# Side-chain replacements in a minibinder against a Rotaria homeobox protein

The target was a homeobox domain-containing protein from Rotaria.

Target sequence: MVHEDFIWQFFAERAAQFVQVEKNFTNEQIQYLRQYYTTNKCPGIDEIEEIANHLNINGIIYQINLLNWFCGALIAELAVEQRRYEAKITAA

Starting binder: MSPEEAYVEAIKALLRVQLLAVISDDEDEFRRAAREARRRLDDVARSALEDADRDPDPDRSRRHKELIRAWHRQHMRAVDDAEAEFRARMNQ

Here is the predicted structure of the unmutated complex.
């Protein structure tokens, strides 16, 4: 009997996890990443290295943090899409 | 399927496994979802590793492979954690 309330809670928890990922970055870095995301949601490894260079971030751990940021942004977008879908079918 | 589409589908498959771990009572459904997510994550990593192998700069190739393997390891661990959560819940 699991339903939309559990689905909303699940996505809310994923969004909270994304906030934790964003704490690895300054507000200015996040603004850059959000702008980048609007043009390329799935940067490849070459592009992650370019982004890291732009942000003056060095080392594999920070590049992993970038990958985690883009994965989290995608999950957040998918959560918004799921919320719209759930609102649509419950209104019918 | 484009590499971007393959990446998005892999992340959707992972998200589904994580959701099913907390809401599903159907072990066969869960196992199929976990198998699909692992397959998609493996395919994304394999394609990215093949691209990195074609890089003529050996230092760049090595750095990119390290990042891809770290990404893959993290996402496979996420599937493993979902499986552990599912199993623990089914044993309650």
């Amino acid at each position: 009997m699991v339903h939309e309330d559990f689905i909303w809670q699940f996505f809310a928890e994923r969004a909270a996890q994304f906030v934790q990922v964003e704490k690895n970055f300054t507000n200015e870095q996040i603004q850059y990443l959000r702008q980048y995301y609007t043009t390329n949601k799935c940067p490849g490894i070459d592009e992650i290295e370019e982004i890291a260079n732009h942000l003056n971030i060095n080392g594999i751990i920070y590049q992993i943090n970038l990958l985690n940021w883009f994965c989290g942004a995608l999950i957040a977008e998918l959560a918004v899409e799921q919320r719209r879908y759930e609102a649509k079918i419950t209104a019918a | 399927m484009s590499p971007e589409e393959a990446y998005v589908e892999a992340i959707k498959a992972l998200l589904r496994v994580q959701l099913l771990a907390v809401i599903s009572d159907d072990e066969d459904e869960f196992r199929r979802a976990a198998r699909e997510a692992r397959r998609r994550l493996d395919d994304v990593a394999r394609s990215a590793l093949e691209d990195a192998d074609r890089d003529p700069d050996p230092d760049r190739s090595r750095r990119h492979k390290e990042l891809i393997r770290a990404w893959h390891r993290q996402h496979m661990r996420a599937v493993d954690d979902a499986e552990a959560e599912f199993r623990a819940r089914m044993n309650q």

All structures and changes in binding described here were predicted by computation; none was measured.

## 1. His64Asn

The first step replaced His64, in the binder's third helix, which lay against target Ile45 and Asp46 and hydrogen-bonded to Asp46 and Glu49. Predicted binding was reduced, and the variant could not be placed reliably. Asparagine, though polar, probably lacked the reach and ring surface to serve this partly acidic, partly hydrophobic site.

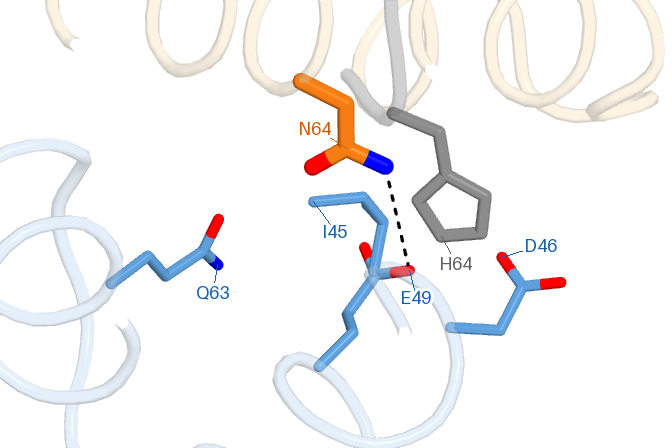
His64Asn beside target Ile45, Asp46, Glu49 and Gln63, with the old side chain gray, the new one orange and the target's residues blue. In every panel, a dashed line is a polar contact in that particular model; the discussion ignores those that don't recur across predictions.

## 2. Glu4Asp/Val8Asn

In the binder's first helix, Glu4 rested on target loop residue Cys42, while Val8 grazed Cys42 and Leu74. The pair was predicted to be harmful, leaving the binding orientation uncertain. Either shortening the acid or making position 8 polar could have been responsible.

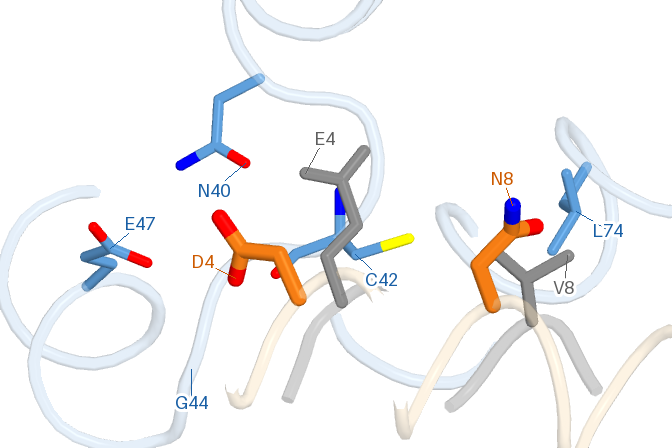
Glu4Asp/Val8Asn with target Asn40, Cys42, Gly44, Glu47 and Leu74.

## 3. Ile23Val/Leu67Ala

Binder Ile23 only brushed target Phe6, whereas binder Leu67 nestled among the target's Ile45, Gln63, Ile64 and Leu67. Trimming both was predicted to impair binding, and no dependable complex emerged. The better-buried leucine seemed the likelier loss, although the effects were not separated.

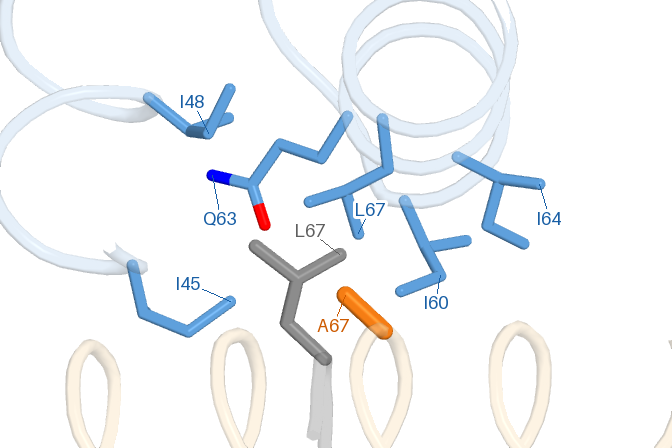
Leu67Ala among target Ile45, Ile48, Ile60, Gln63, Ile64 and Leu67.

## 4. Ile11Val/Leu67Ala

The same leucine replacement was paired with a shortening of binder Ile11, which touched target Leu74. The predicted effect was negative, again without a settled arrangement. The shared replacement pointed toward an underfilled hydrophobic patch at binder position 67, without proving it.

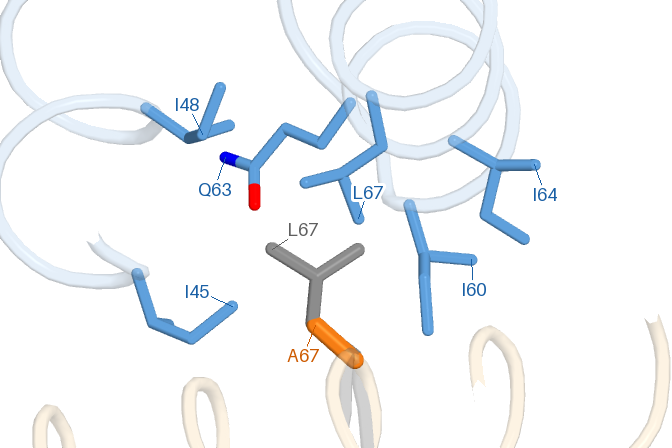
Leu67Ala superimposed on the parent's pose, with target Ile45, Ile48, Ile60, Gln63, Ile64 and Leu67.

## 5. Val22Arg/Ala70Leu

Binder Val22, in the first helix, contacted target Phe10, and binder Ala70, in the third, contacted target Ile64. Predicted binding was greatly improved, and this variant became the parent sequence.

Arg22 stayed against Phe10 and formed a salt bridge with target Glu13, despite the like charge of target Arg14 nearby. Leu70 reached both Ile60 and Ile64. Elsewhere, binder Val8 closed on target Leu74, and binder Leu15 exchanged target Leu78 for Ile75. Charge pairing and extra hydrophobic burial were both plausible causes, which this step could not distinguish.

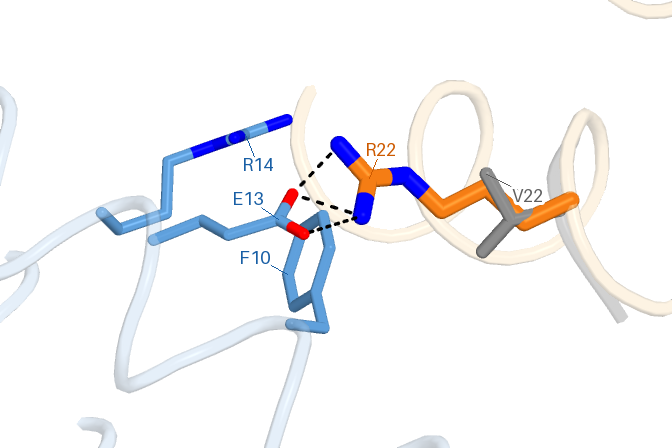
Val22Arg near target Phe10, Glu13 and Arg14.

## 6. Glu4Ile

Binder Glu4, the neighbor of target Cys42, was now replaced alone. Isoleucine was predicted to be very harmful, and the complex became poorly defined. Together with step 2, this suggested a preference for a long, flexible polar side chain, though the Cys42 contact did not explain so large an effect.

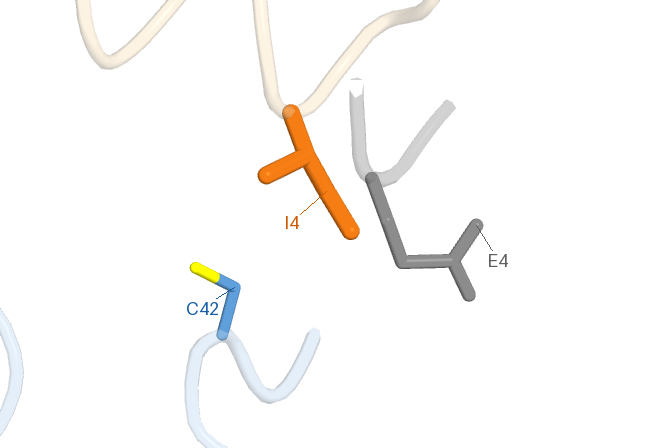
Glu4Ile beside target Cys42.

## 7. Gln74Asn

Gln74, in the binder's third helix, hydrogen-bonded to target Asn68. Predicted binding fell sharply with the replacement, and no trustworthy placement was found. Asparagine retains the amide but is a methylene shorter and less comfortable in a helix, so reach or helix stability may have suffered.

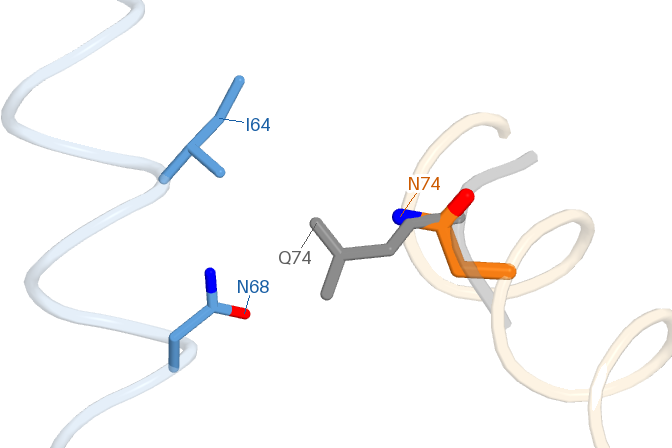
Gln74Asn with target Ile64 and Asn68.

## 8. Trp71Leu

Binder Trp71, also in the third helix, leaned on target Leu67. Leucine was predicted to impair binding severely.

It kept that contact, but binder Val8 left target Leu74. Near target Asp46, binder His64 regained a hydrogen bond while binder Asp55 brought a like charge close. The broad indole ring may have supported the fit in a way that a smaller hydrophobic group could not.

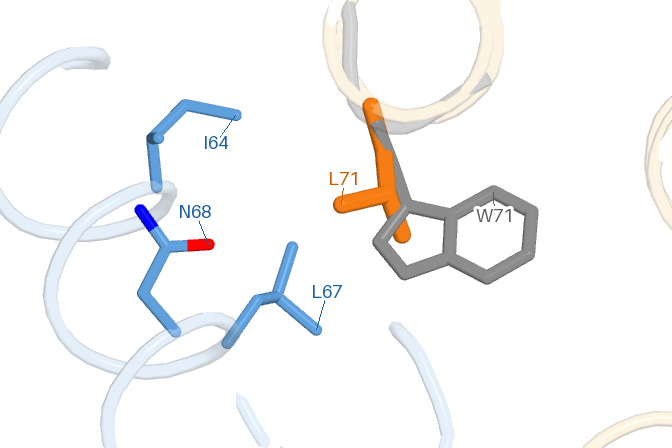
Trp71Leu near target Ile64, Leu67 and Asn68.

## 9. His75Lys

One helical turn farther along, binder His75 made only glancing contact with target Cys71. The predicted effect of lysine was positive, and it was carried into the parent sequence.

Lys75 merely skimmed target Asn68 and Cys71, while hydrogen bonds from binder Gln18 to target Arg14 and from binder Gln74 to target Asn68 disappeared. These contacts did not account for the gain. Lysine's greater helix preference, or its charge opposite a target that is acidic overall, may have contributed.

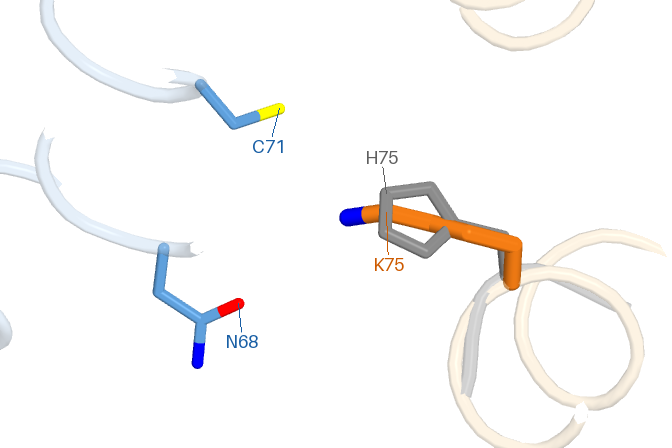
His75Lys beside target Asn68 and Cys71.

## 10. Ile11Val/Arg63His

Binder Ile11 now lay on target Cys71 and Leu74, and binder Arg63 formed a salt bridge with target Glu49. Replacing both reduced predicted binding.

Val11 retained the same partners. His63 gave up the salt bridge, instead touching target Ile60 and Gln63 and hydrogen-bonding to the latter, while binder Leu70 lost target Ile64. The missing charge pair was a reasonable suspect, but the smaller valine could also have mattered.

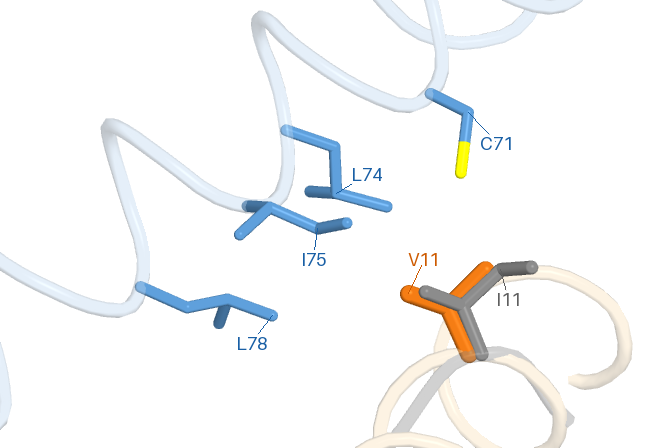
Ile11Val with target Cys71, Leu74, Ile75 and Leu78.

## 11. Leu15Ala/Leu19Lys

Both of these first-helix leucines covered target Phe10, with binder Leu15 also reaching target Ile75. The predicted effect was strongly negative, and the variant had no well-defined position on the target. Removing bulk while adding charge probably spoiled the nonpolar cover over the aromatic ring, though neither replacement could be singled out.

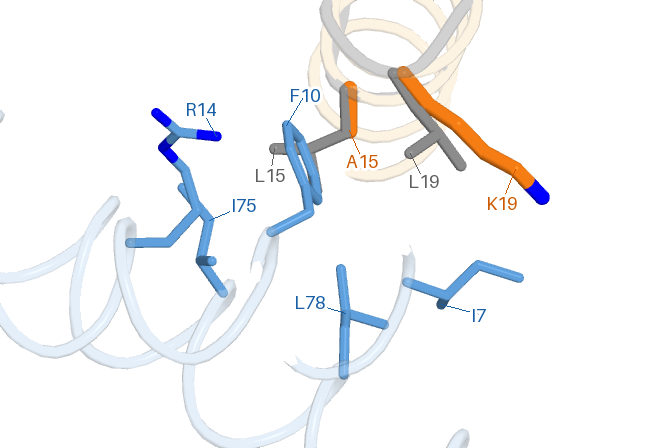
Leu15Ala/Leu19Lys overlaid on the parent's pose, with target Ile7, Phe10, Arg14, Ile75 and Leu78.

## 12. Gln74Met

In the current parent sequence, binder Gln74 lay only loosely against target Ile64 and Asn68. Methionine was predicted to be harmful.

It settled on Ile64, but binder Leu70 lost that same partner, and a restored hydrogen bond between binder Gln18 and target Arg14 did not compensate. With step 7, this suggested that the position needed both glutamine's length and its polar tip.

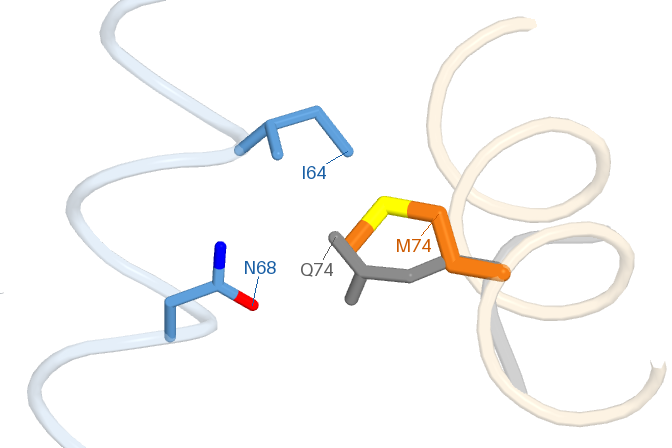
Gln74Met beside target Ile64 and Asn68.

## 13. Leu19Ala

This step changed only binder Leu19, which sat against target Phe10. Predicted binding was greatly reduced.

Ala19 still touched Phe10, and both it and binder Arg22 now met target Phe6. A methyl group buries much less surface than leucine does, so the new contacts probably reflected a shift that could not make up for the missing volume.

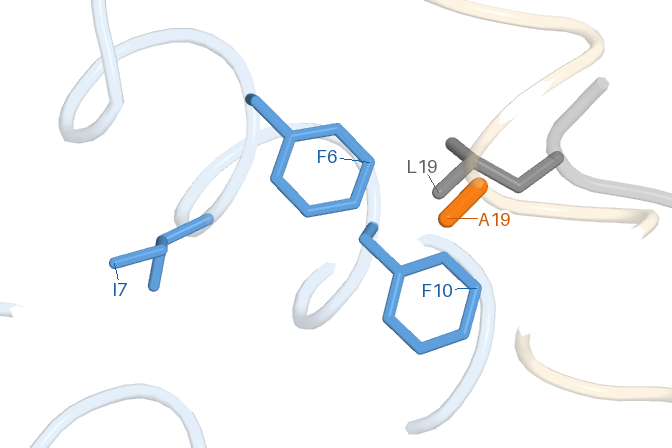
Leu19Ala near target Phe6, Ile7 and Phe10.

## 14. Leu19Asn/Leu67Gly

Binder Leu19 faced target Phe10, and binder Leu67 occupied the patch around target Ile45 and Ile64. The combination was predicted to impair binding heavily, yielding no credible complex. Each helix lost a hydrophobic contact residue and gained a poor helix former, so both replacements may have contributed.

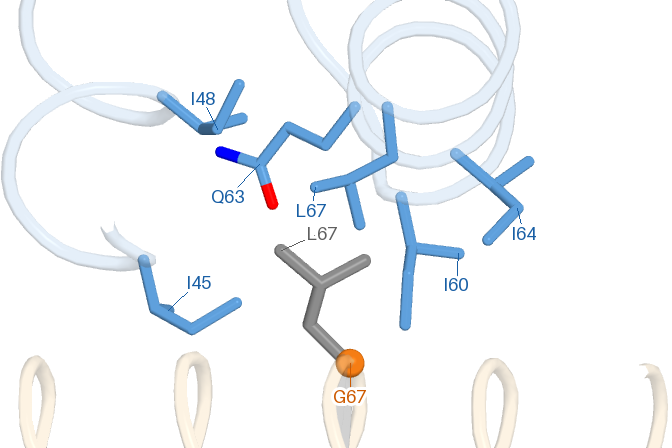
Leu67Gly placed on the parent's pose, among target Ile45, Ile48, Ile60, Gln63, Ile64 and Leu67.

## 15. Leu70Ala

Binder Leu70, which spanned target Ile60 and Ile64, was returned to its original alanine. Predicted binding was essentially unchanged, and the parent sequence kept leucine.

Ala70 touched only Ile64, and binder Gln74 recovered its hydrogen bond to target Asn68. Since the extra bulk appeared dispensable, Arg22 was probably the main source of the gain in step 5.

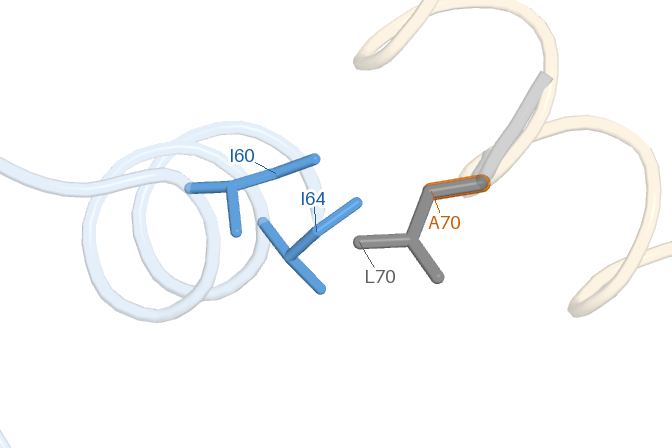
Leu70Ala with target Ile60 and Ile64.

## 16. Glu66Ala

Glu66, in the binder's third helix, rested against target Ile60. Alanine was predicted to be helpful and joined the parent sequence.

Ala66 hardly reached Ile60, while binder Gln74 now pressed on target Ile64. The gain may have come from removing a carboxylate from beside a hydrophobic side chain, or from alanine's strong helix preference.

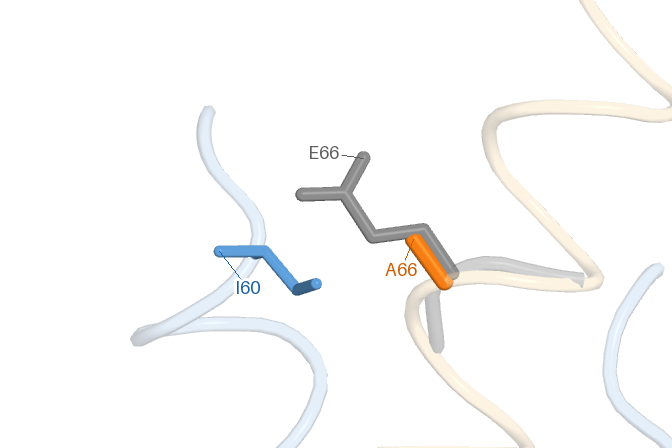
Glu66Ala beside target Ile60.

## 17. Tyr7Val

Tyr7, in the binder's first helix, lay against target Cys42. Valine produced a large reduction in predicted binding.

Val7 made no lasting contact with the target. Binder Arg22 and Leu67 picked up target Phe10 and Ile60, respectively, but binder Gln74 lost Ile64. The short, branched side chain apparently could not bridge the gap to the loop as the aromatic ring had.

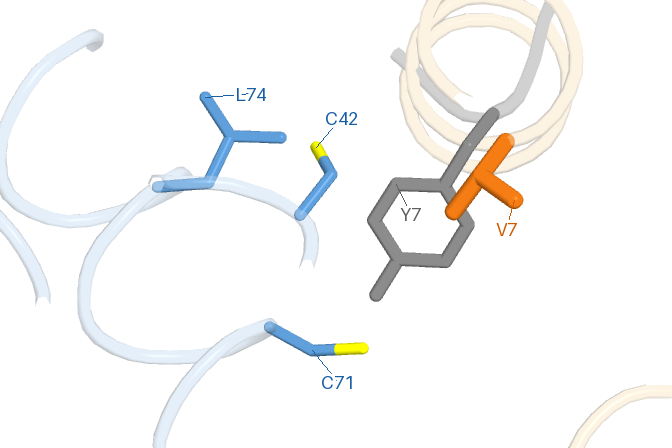
Tyr7Val near target Cys42, Cys71 and Leu74.

## The resulting design and the target's preferences

The best design, from step 16, carried Val22Arg/Glu66Ala/Ala70Leu/His75Lys. Its interface was modelled with confidence, and its predicted binding was far better than that of the starting binder.

Final sequence: MSPEEAYVEAIKALLRVQLLARISDDEDEFRRAAREARRRLDDVARSALEDADRDPDPDRSRRHKALIRLWHRQKMRAVDDAEAEFRARMNQ

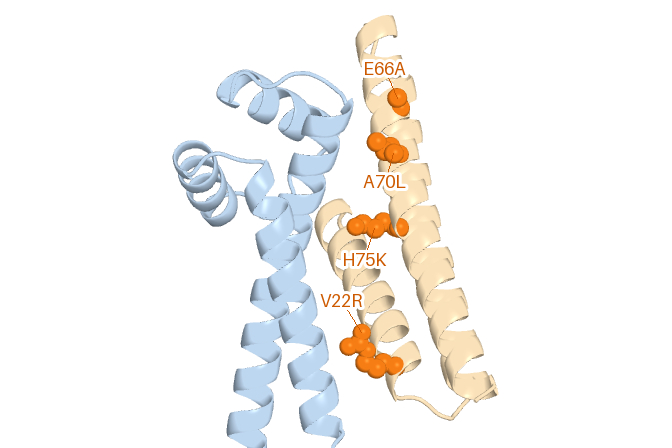
The final complex, with the target pale blue, the binder pale orange and the side chains that differ from the start as orange spheres.

On the binder's first helix, the predictions favored Glu4 and a large aromatic residue at position 7 against target Cys42, a full-sized hydrophobic residue at 19 over target Phe10, and arginine at 22 opposite target Glu13. Binder Ile11 and Leu15 extended the nonpolar face, although neither was tested alone.

On the third helix, they favored His64 beside target Ile45, Asp46 and Glu49, tryptophan at 71 against target Leu67, and the long, polar Gln74 near target Ile64 and Asn68. Keeping binder Leu67 in its hydrophobic patch and Arg63 paired with target Glu49 also appeared preferable, on the evidence of combined replacements. At the margins, alanine was preferred to glutamate at 66 and lysine to histidine at 75, while 70 accepted alanine or leucine.

The predictions argued against shrinking the large hydrophobic side chains at 7, 19 and 71, shortening the polar ones at 64 and 74, or putting nonpolar residues at 4 and 74. Retaining a contact, or even adding one, did not by itself preserve predicted binding.